Antibody Fv replacements against an acyl carrier protein

The target is an acyl carrier protein from Actinomycetes: MTSALEVVRQEINEQVRQRATAVLMLTSGDPEVEEPNDLGDLDSFSVVQLILSLEDYYQVSLLEDMPTFEGKTFEDLTEFVIERIDRQEAAAEANKAGTAG

The starting Fv, with its heavy chain (HC) and light chain (LC) each numbered sequentially: VH: DVQLQESGPSLVKPSQTLSLTCSVTGDSITNGMWSWIRKFPGNRLEYMGYVVREDYAYYNPSLKSRISITRDTSKNQYYLDLNSVTTEDTATYYCANGPLDYWGQGTLVTVSA VL: DIVLTQSPATLSVTPGNSVSLSCRASQSVSKVLHWYQQKSHESPRLLIKFANKLQSGIPSRFSGSGSGTDFTLSINSVETEDFGMYFCQQSLMWTQTFGGGTKLEIK

Folding the sequences together gives this model.
């Protein structure tokens, strides 16, 4: 049985891959583009569009760190998205508790 | 049918700030990325950076301390500010969309005493 | 930064003949390499994206090939309107870079 965390990871990975393919179709002008294998198949403009799409969907901040992001795979990006969601939720919980900084 | 047009001074003195405006028609600048590129004498092209949203821009590291790219969605315009210019900043400046398939006509800016 | 080296710097050709322009990257850019034409007093015009994808409105005599570090722009049966500068550009990296250009001129 897949754990709840593994289900979320798989769902985020599917969103990453699906959106990467859609962006590449648009930026290359090729509606029959094959699914990209990793981020190295996307140009930096397509990566920005992918990141903006993920930011909007998950309501997290990603783009500012992408120039220093060292991951190459969609799994690496999936883990990055998970980390940012967790960081944002932790910050929101700290603010609710009224804990000083 | 996106169109971009640069405007601003053609002559700037050393140590001043070079300020340019790109006016965009045929698309809203709230969507996508909007870039600045410059071409030096001798045909060398340099990607300067882009703006996305009001709170994010990317800058070429060679320019990072001197450059600012901003936008005004109510005017459908975006801007280049380059601080502390020298004669080495003399170039033709282009605005362009993110994928660089629509370019402005370019504006020559000369930095001279 | 990824350095793109274009050769030759100048290429003289008689209209009707075919030419190839070279772009070499200092490290692999996969297929994320684009070609532009720039004529005197004009803005760059995008010809080819992603090494080999000919853009709408560009004549079919233009084609591109390559992957990794070595890329070629080919023009079959050069026409008089084809003379000008040609630039390659990579956008794999956040700091995008351009080649130094090849001038295509009448022989």
């Amino acid at each position: 049985m897949t754990s709840a965390l593994e289900v979320v990871r798989q769902e985020i990975n599917e969103q990453v891959r699906q959106r990467a393919t859609a962006v590449l179709m648009l930026t290359s002008g090729d509606p029959e583009v094959e699914e990209p294998n990793d981020l190295g198949d996307l140009d930096s403009f397509s990566v920005v569009q992918l990141i903006l799409s993920l930011e909007d969907y998950y309501q997290v901040s990603l783009l500012e760190d992408m120039p220093t992001f060292e991951g190459k795979t969609f799994e690496d990006l999936t883990e990055f998205v998970i980390e940012r969601i967790d960081r944002q939720e932790a910050a929101a919980e700290a603010n609710k508790a009224g804990t000083a900084g | 049918d996106v169109q971009l047009q640069e405007s601003g001074p053609s002559l700037v003195k050393p140590s001043q700030t070079l300020s340019l405006t790109c006016s965009v028609t045929g698309d809203s600048i709230t969507n996508g990325m909007w870039s600045w590129i410059r071409k030096f004498p001798g045909n060398r092209l340099e990607y300067m950076g882009y703006v996305v949203r009001e709170d994010y821009a990317y800058y070429n590291p060679s320019l990072k301390s001197r450059i600012s790219i901003t936008r005004d969605t109510s005017k459908n315009q975006y801007y280049l500010d380059l601080n502390s210019v020298t004669t080495e900043d003399t170039a033709t400046y282009y605005c362009a969309n993110g994928p660089l398939d629509y370019w402005g006509q370019g504006t020559l800016v000369t930095v001279s005493a | 930064d990824i350095v793109l080296t274009q050769s030759p710097a100048t290429l003289s050709v008689t209209p009707g003949n075919s030419v190839s322009l070279s772009c070499r990257a200092s490290q692999s850019v996969s297929k994320v390499l684009h070609w532009y034409q720039q004529k005197s007093h004009e803005s760059p015009r995008l010809l080819i994206k992603f090494a080999n994808k000919l853009q709408s409105g560009i004549p079919s005599r233009f084609s591109g090939s390559g992957s990794g570090t070595d890329f070629t722009l080919s023009i079959n049966s050069v026409e008089t309107e084809d003379f000008g500068m040609y630039f390659c550009q990579q956008s794999l990296m956040w700091t995008q870079t351009f080649g130094g250009g090849t001038k295509l001129e009448i022989k």

All structures and binding changes here are computed predictions, not experimental observations.

Round 1. HC G32D + HC Y50R + LC W94F is far inferior to the start by the score. In CDR-L3, LC W94 lies against target S44, V47, V48, M66 and P67. The variant binds in a different pose, with LC F94 and HC R50 both at target D56. Losing the tryptophan may unseat the Fv, but its effect is not isolated. The start remains the current lead.

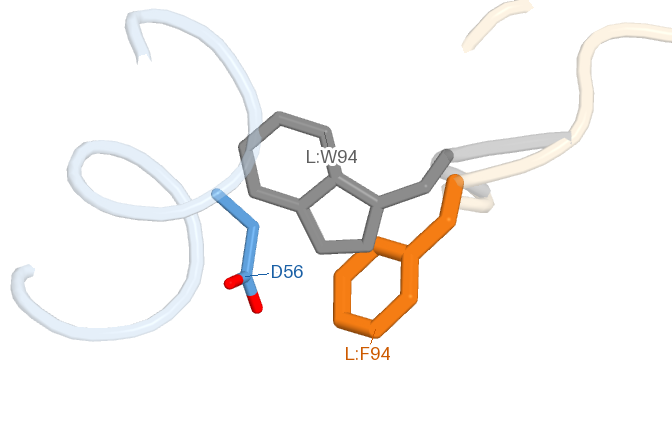
LC W94F near target D56, with the old binder overlaid on the new pose, the old side chain gray, the new one orange and the target residue blue. Each close-up shows one of several predicted models, with close polar atoms joined by dashes; only those that persist from model to model count as bonds in the text.

Round 2. HC Y50L leaves predicted binding about level and is not kept. This CDR-H2 tyrosine only grazes target V48, and leucine finds no lasting contact, so there is probably little to lose.

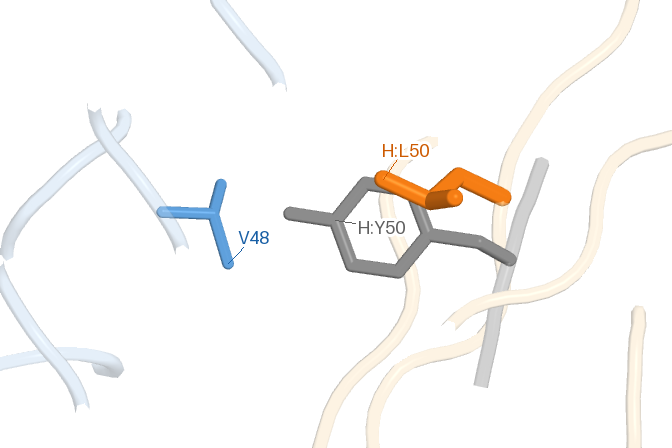
HC Y50L beside target V48.

Round 3. With HC G32Q, the calculation shows no real preference, and the current lead stays. The CDR-H1 glycine just brushes target Q49, while glutamine settles on no partner. A new hydrogen bond from LC S30 to the target G40 backbone brings no evident benefit.

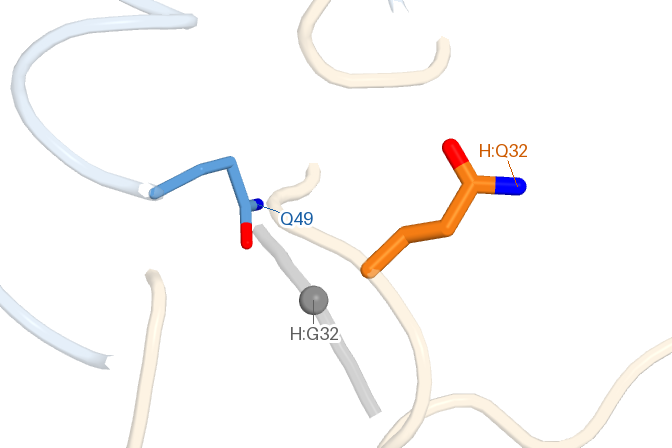
HC G32Q near target Q49.

Round 4. HC G32N + HC Y56I + LC K49R is favored by the calculation and becomes the current lead. HC N32 has no stable contact, HC I56 covers target L63 and E64 as tyrosine does, and LC R49 retains the hydrogen bond to the target T27 backbone. Elsewhere, HC R53 gains a salt bridge to target D56. That may help, but the replaced residues' own contacts do not explain the gain.

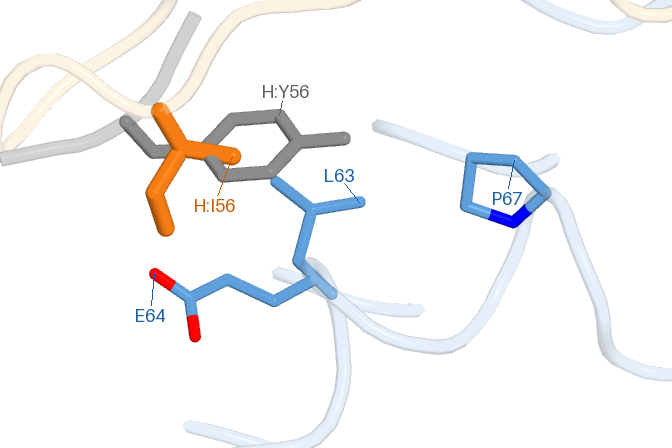
HC Y56I with target L63, E64 and P67.

Round 5. HC M33E + HC R53Y + LC V32N is expected to be a much weaker binder and is dropped. Tyrosine at HC 53 gives up the CDR-H2 salt bridges to target E55 and D56, while HC E33 puts a charge where methionine meets hydrophobic target F45 and V48. Either could outweigh the new hydrogen bond from LC N32 to the target L42 backbone.

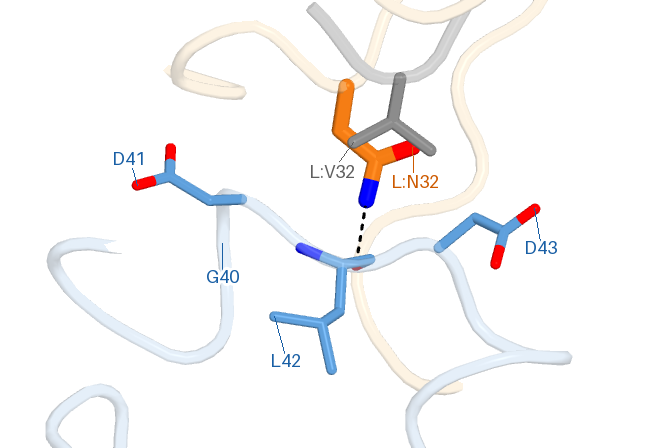
LC V32N alongside target G40, D41, L42 and D43.

Round 6. The modelled interface deteriorates sharply with LC F50T, so phenylalanine stays. Its ring in CDR-L2 rests on target L24, S28 and D43, whereas threonine makes no sustained contact, presumably because it is too short. The neighboring LC R49 also loses its bond to target T27.

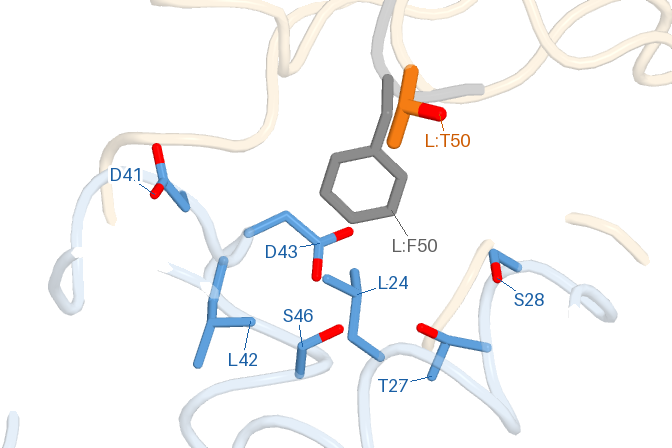
LC F50T with target residues including L24, T27, S28 and D43.

Round 7. HC M33F + HC G98P + LC S91T is much less likely to bind, by the model, and is discarded. HC F33 adds target Q49 to its contacts, and LC T91 adds target D43 while still bonding to target S44. HC P98 loses only a faint touch on target F45. The contacts do not account for the drop, though proline might strain CDR-H3.

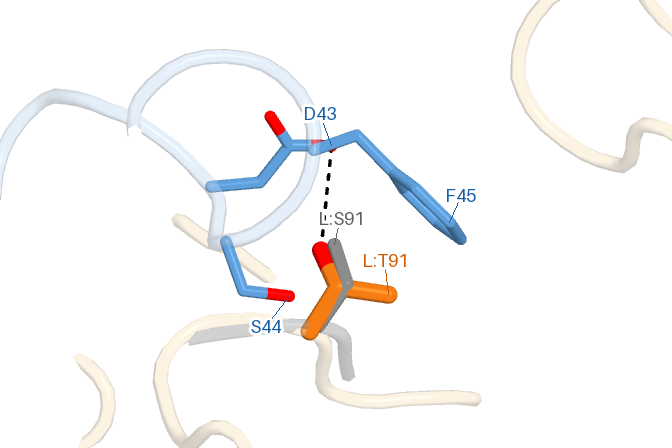
LC S91T next to target D43, S44 and F45.

Round 8. LC S91D is superior by the score and is carried forward. Serine in CDR-L3 bonds to target S44 through its backbone. Aspartate keeps the backbone-to-backbone link and uses its side chain to bond to both the hydroxyl and the backbone of that target residue. LC H34 also gains a hydrogen bond to target D43. This network apparently outweighs both the like charge of target D43 and some lost contacts at LC W94.

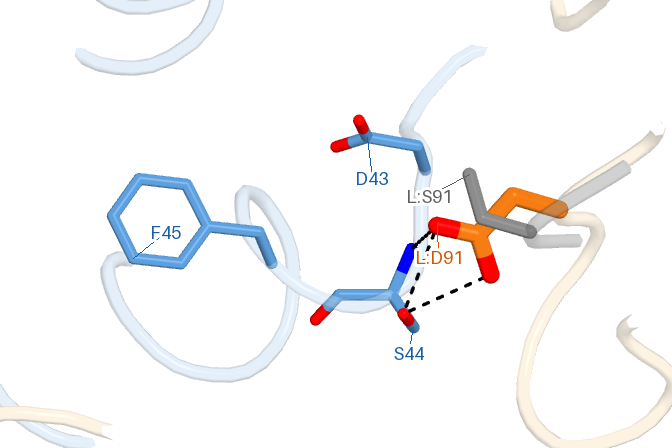
LC S91D next to target D43, S44 and F45.

Round 9. The calculation strongly disfavors HC N31T + LC S30G + LC V32K, and the current lead holds. In CDR-L1, glycine removes the hydrogen bond from LC S30 to target D41. LC K32 bonds to the backbone of target G40 and L42, but the LC hydrogen bonds to target D43 and T27 disappear. The long lysine may disturb a fit that suits valine.

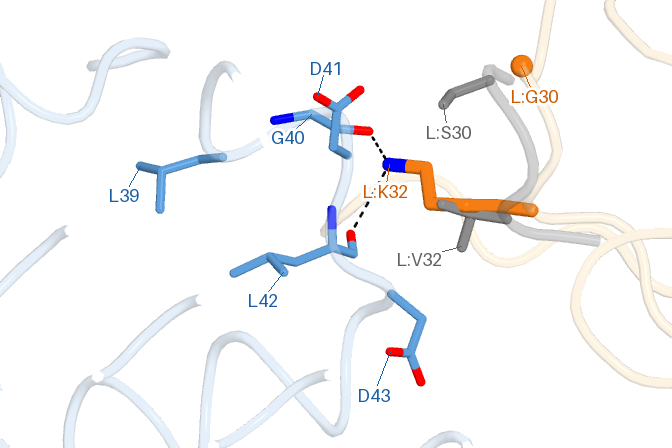
LC V32K + LC S30G along target L39 through D43.

Round 10. LC S30H + LC K53W + LC D91K is far inferior by the score and is set aside. LC H30 still bonds to target D41, but LC W53 trades a salt bridge with target D30 for packing, and LC K91 keeps only the backbone link to target S44. Despite its positive charge, that lysine forms no salt bridge with target D43.

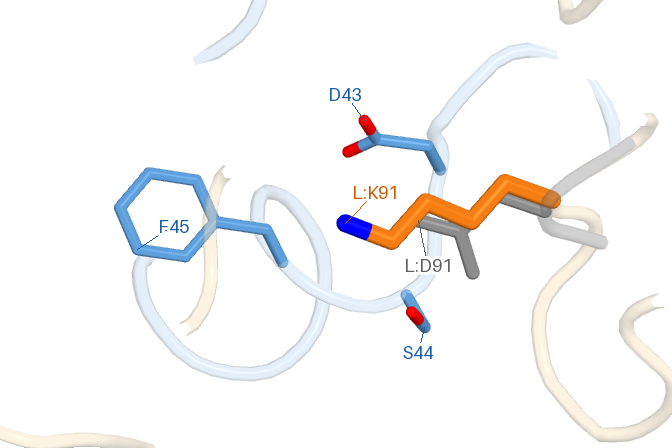
LC D91K with target D43, S44 and F45.

Round 11. HC P99Y is expected to bind about as well as the current lead and is not adopted. Tyrosine preserves the CDR-H3 contact with target F45 and reaches the target T27 backbone with a hydrogen bond. HC R53 loses its salt bridge to target D56, perhaps cancelling the benefit.

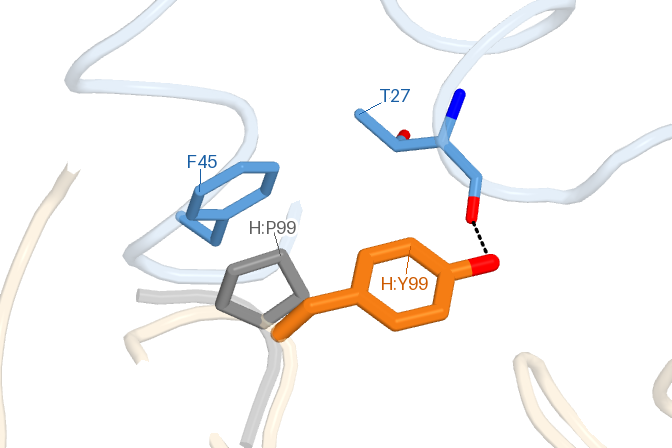
HC P99Y with target T27 and F45.

Round 12. HC R53H + HC G98S + LC L92E is neither favored nor disfavored, so nothing is carried forward. HC H53 stays on target L52 without arginine's salt bridges, HC S98 picks up target F45, and LC E92 loosens the contact with target G40. The bridges seem dispensable, at least in this combination.

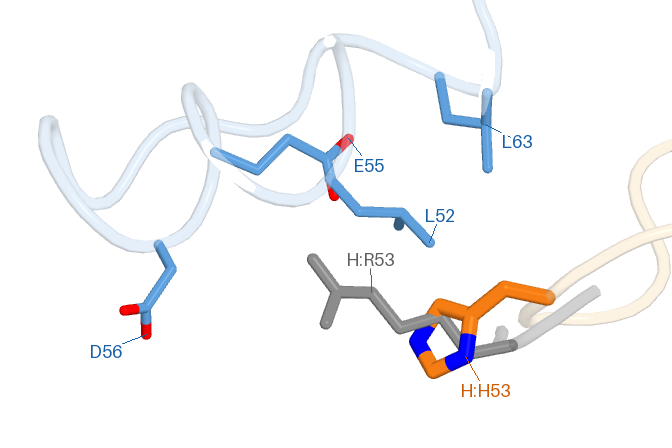
HC R53H among target L52, E55, D56 and L63.

Round 13. LC F50N gives a predicted weaker binder and is rejected. The ring spans target L24, T27, S28 and D43, while asparagine merely skims the last of these. Nearby hydrogen bonds from LC H34 and LC R49 vanish too. As with threonine, a small polar group appears unable to replace the aromatic surface.

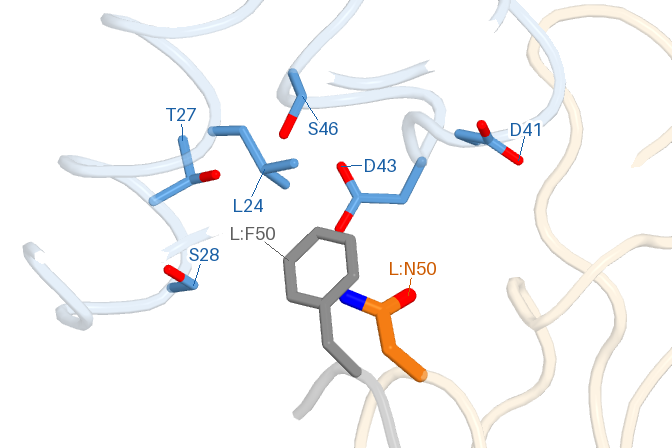
LC F50N with target residues including L24, T27, S28 and D43.

Round 14. With LC R49N + LC F50G + LC D91E, the modelled interface deteriorates badly, and the current lead stands. LC N49 and LC G50 lose hold of the target, giving up the bond to its T27 backbone and all the ring's packing. LC E91 still reaches target S44, but its side chain no longer bonds to that backbone. Given rounds 6 and 13, the missing ring is a likely contributor.

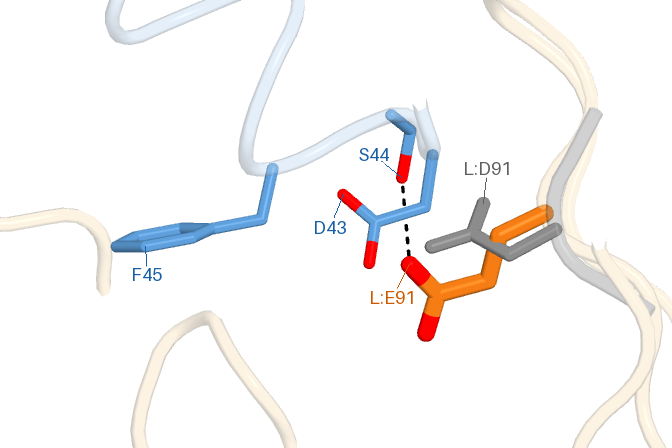
LC D91E beside target D43, S44 and F45.

Round 15. HC M33Y + HC G98L + LC V29L comes out roughly even by the score and is not retained. HC Y33 keeps target F45 and V48 and adds target L52 and Q49, HC L98 settles against target S44 and F45, and LC 29 stays peripheral. Lost polar contacts with target D56 and D43 may offset the extra packing.

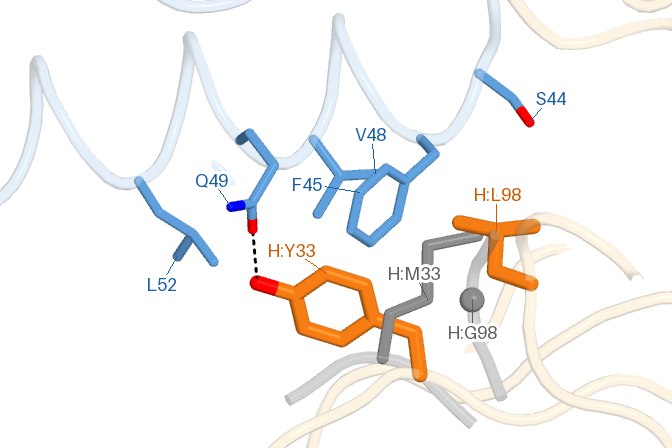
HC M33Y + HC G98L with target S44, F45, V48, Q49 and L52.

Round 16. By the model, HC G98P + LC S30F + LC D91E is far less likely to bind, and it is dropped. No reliable pose emerges, so the fate of the hydrogen bonds to target D41 and S44 cannot be read. HC G98P also appears in round 7, which makes it suspect, though it is never tested alone.

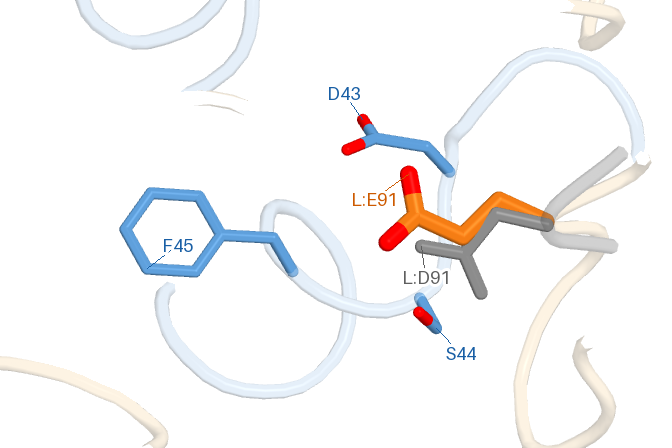
LC D91E shown with target D43, S44 and F45.

Round 17. The modelled interface improves with HC I56Y + HC D101V + LC R49K, which becomes the current lead. Two replacements restore starting residues. HC Y56 now covers target L63, M66 and P67, where isoleucine covers L63 and E64, and LC K49 adds packing on target S28 to its bond with T27. HC 101 in CDR-H3 has no stable target contact before or after, so any effect there is probably indirect. No single replacement can take the credit.

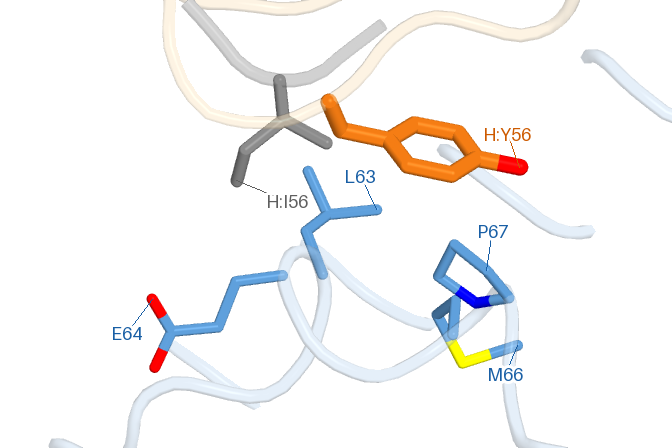
HC I56Y with target L63, E64, M66 and P67.

The best design overall comes from round 17, carries HC G32N + HC D101V + LC S91D, and is expected to be a much stronger binder than the start: VH: DVQLQESGPSLVKPSQTLSLTCSVTGDSITNNMWSWIRKFPGNRLEYMGYVVREDYAYYNPSLKSRISITRDTSKNQYYLDLNSVTTEDTATYYCANGPLVYWGQGTLVTVSA VL: DIVLTQSPATLSVTPGNSVSLSCRASQSVSKVLHWYQQKSHESPRLLIKFANKLQSGIPSRFSGSGSGTDFTLSINSVETEDFGMYFCQQDLMWTQTFGGGTKLEIK

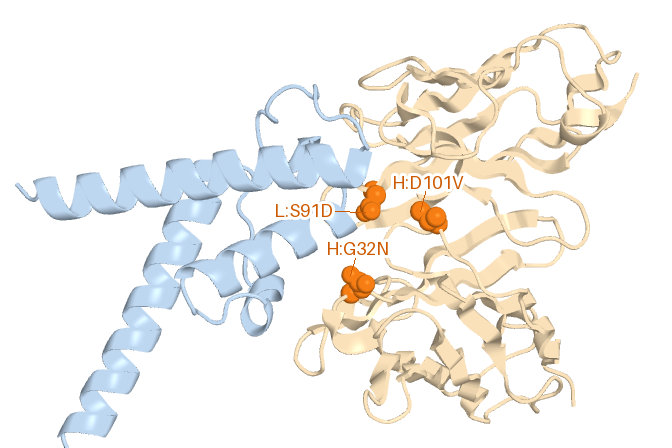
The final complex, with the target pale blue, the binder pale orange and the side chains that differ from the start as orange spheres.

The predictions most clearly favor two features, each tested by single replacements: aspartate at LC 91, hydrogen bonding to target S44 despite the adjacent acid, and an aromatic phenylalanine at LC 50 across target L24, T27, S28 and D43. Around them, the favored design uses polar LC S30, H34 and K49 to bond to target D41, D43 and T27, and positive LC K53 to pair with target D30.

On the target's hydrophobic surface, that design places nonpolar or aromatic side chains: HC M33 and P99 on target F45, HC V52 and Y56 around target L63, and LC W94 on target V47 and M66. HC 33, 53 and 99 tolerate some alternatives, but extra contacts there bring no clear predicted gain.

The calculations argue against small polar residues at LC 50. With less certainty, since these come only in combinations, they also disfavor proline at HC 98, glutamate at HC 33, lysine at LC 32, a longer charged side chain at LC 91, and giving up the tryptophan at LC 94.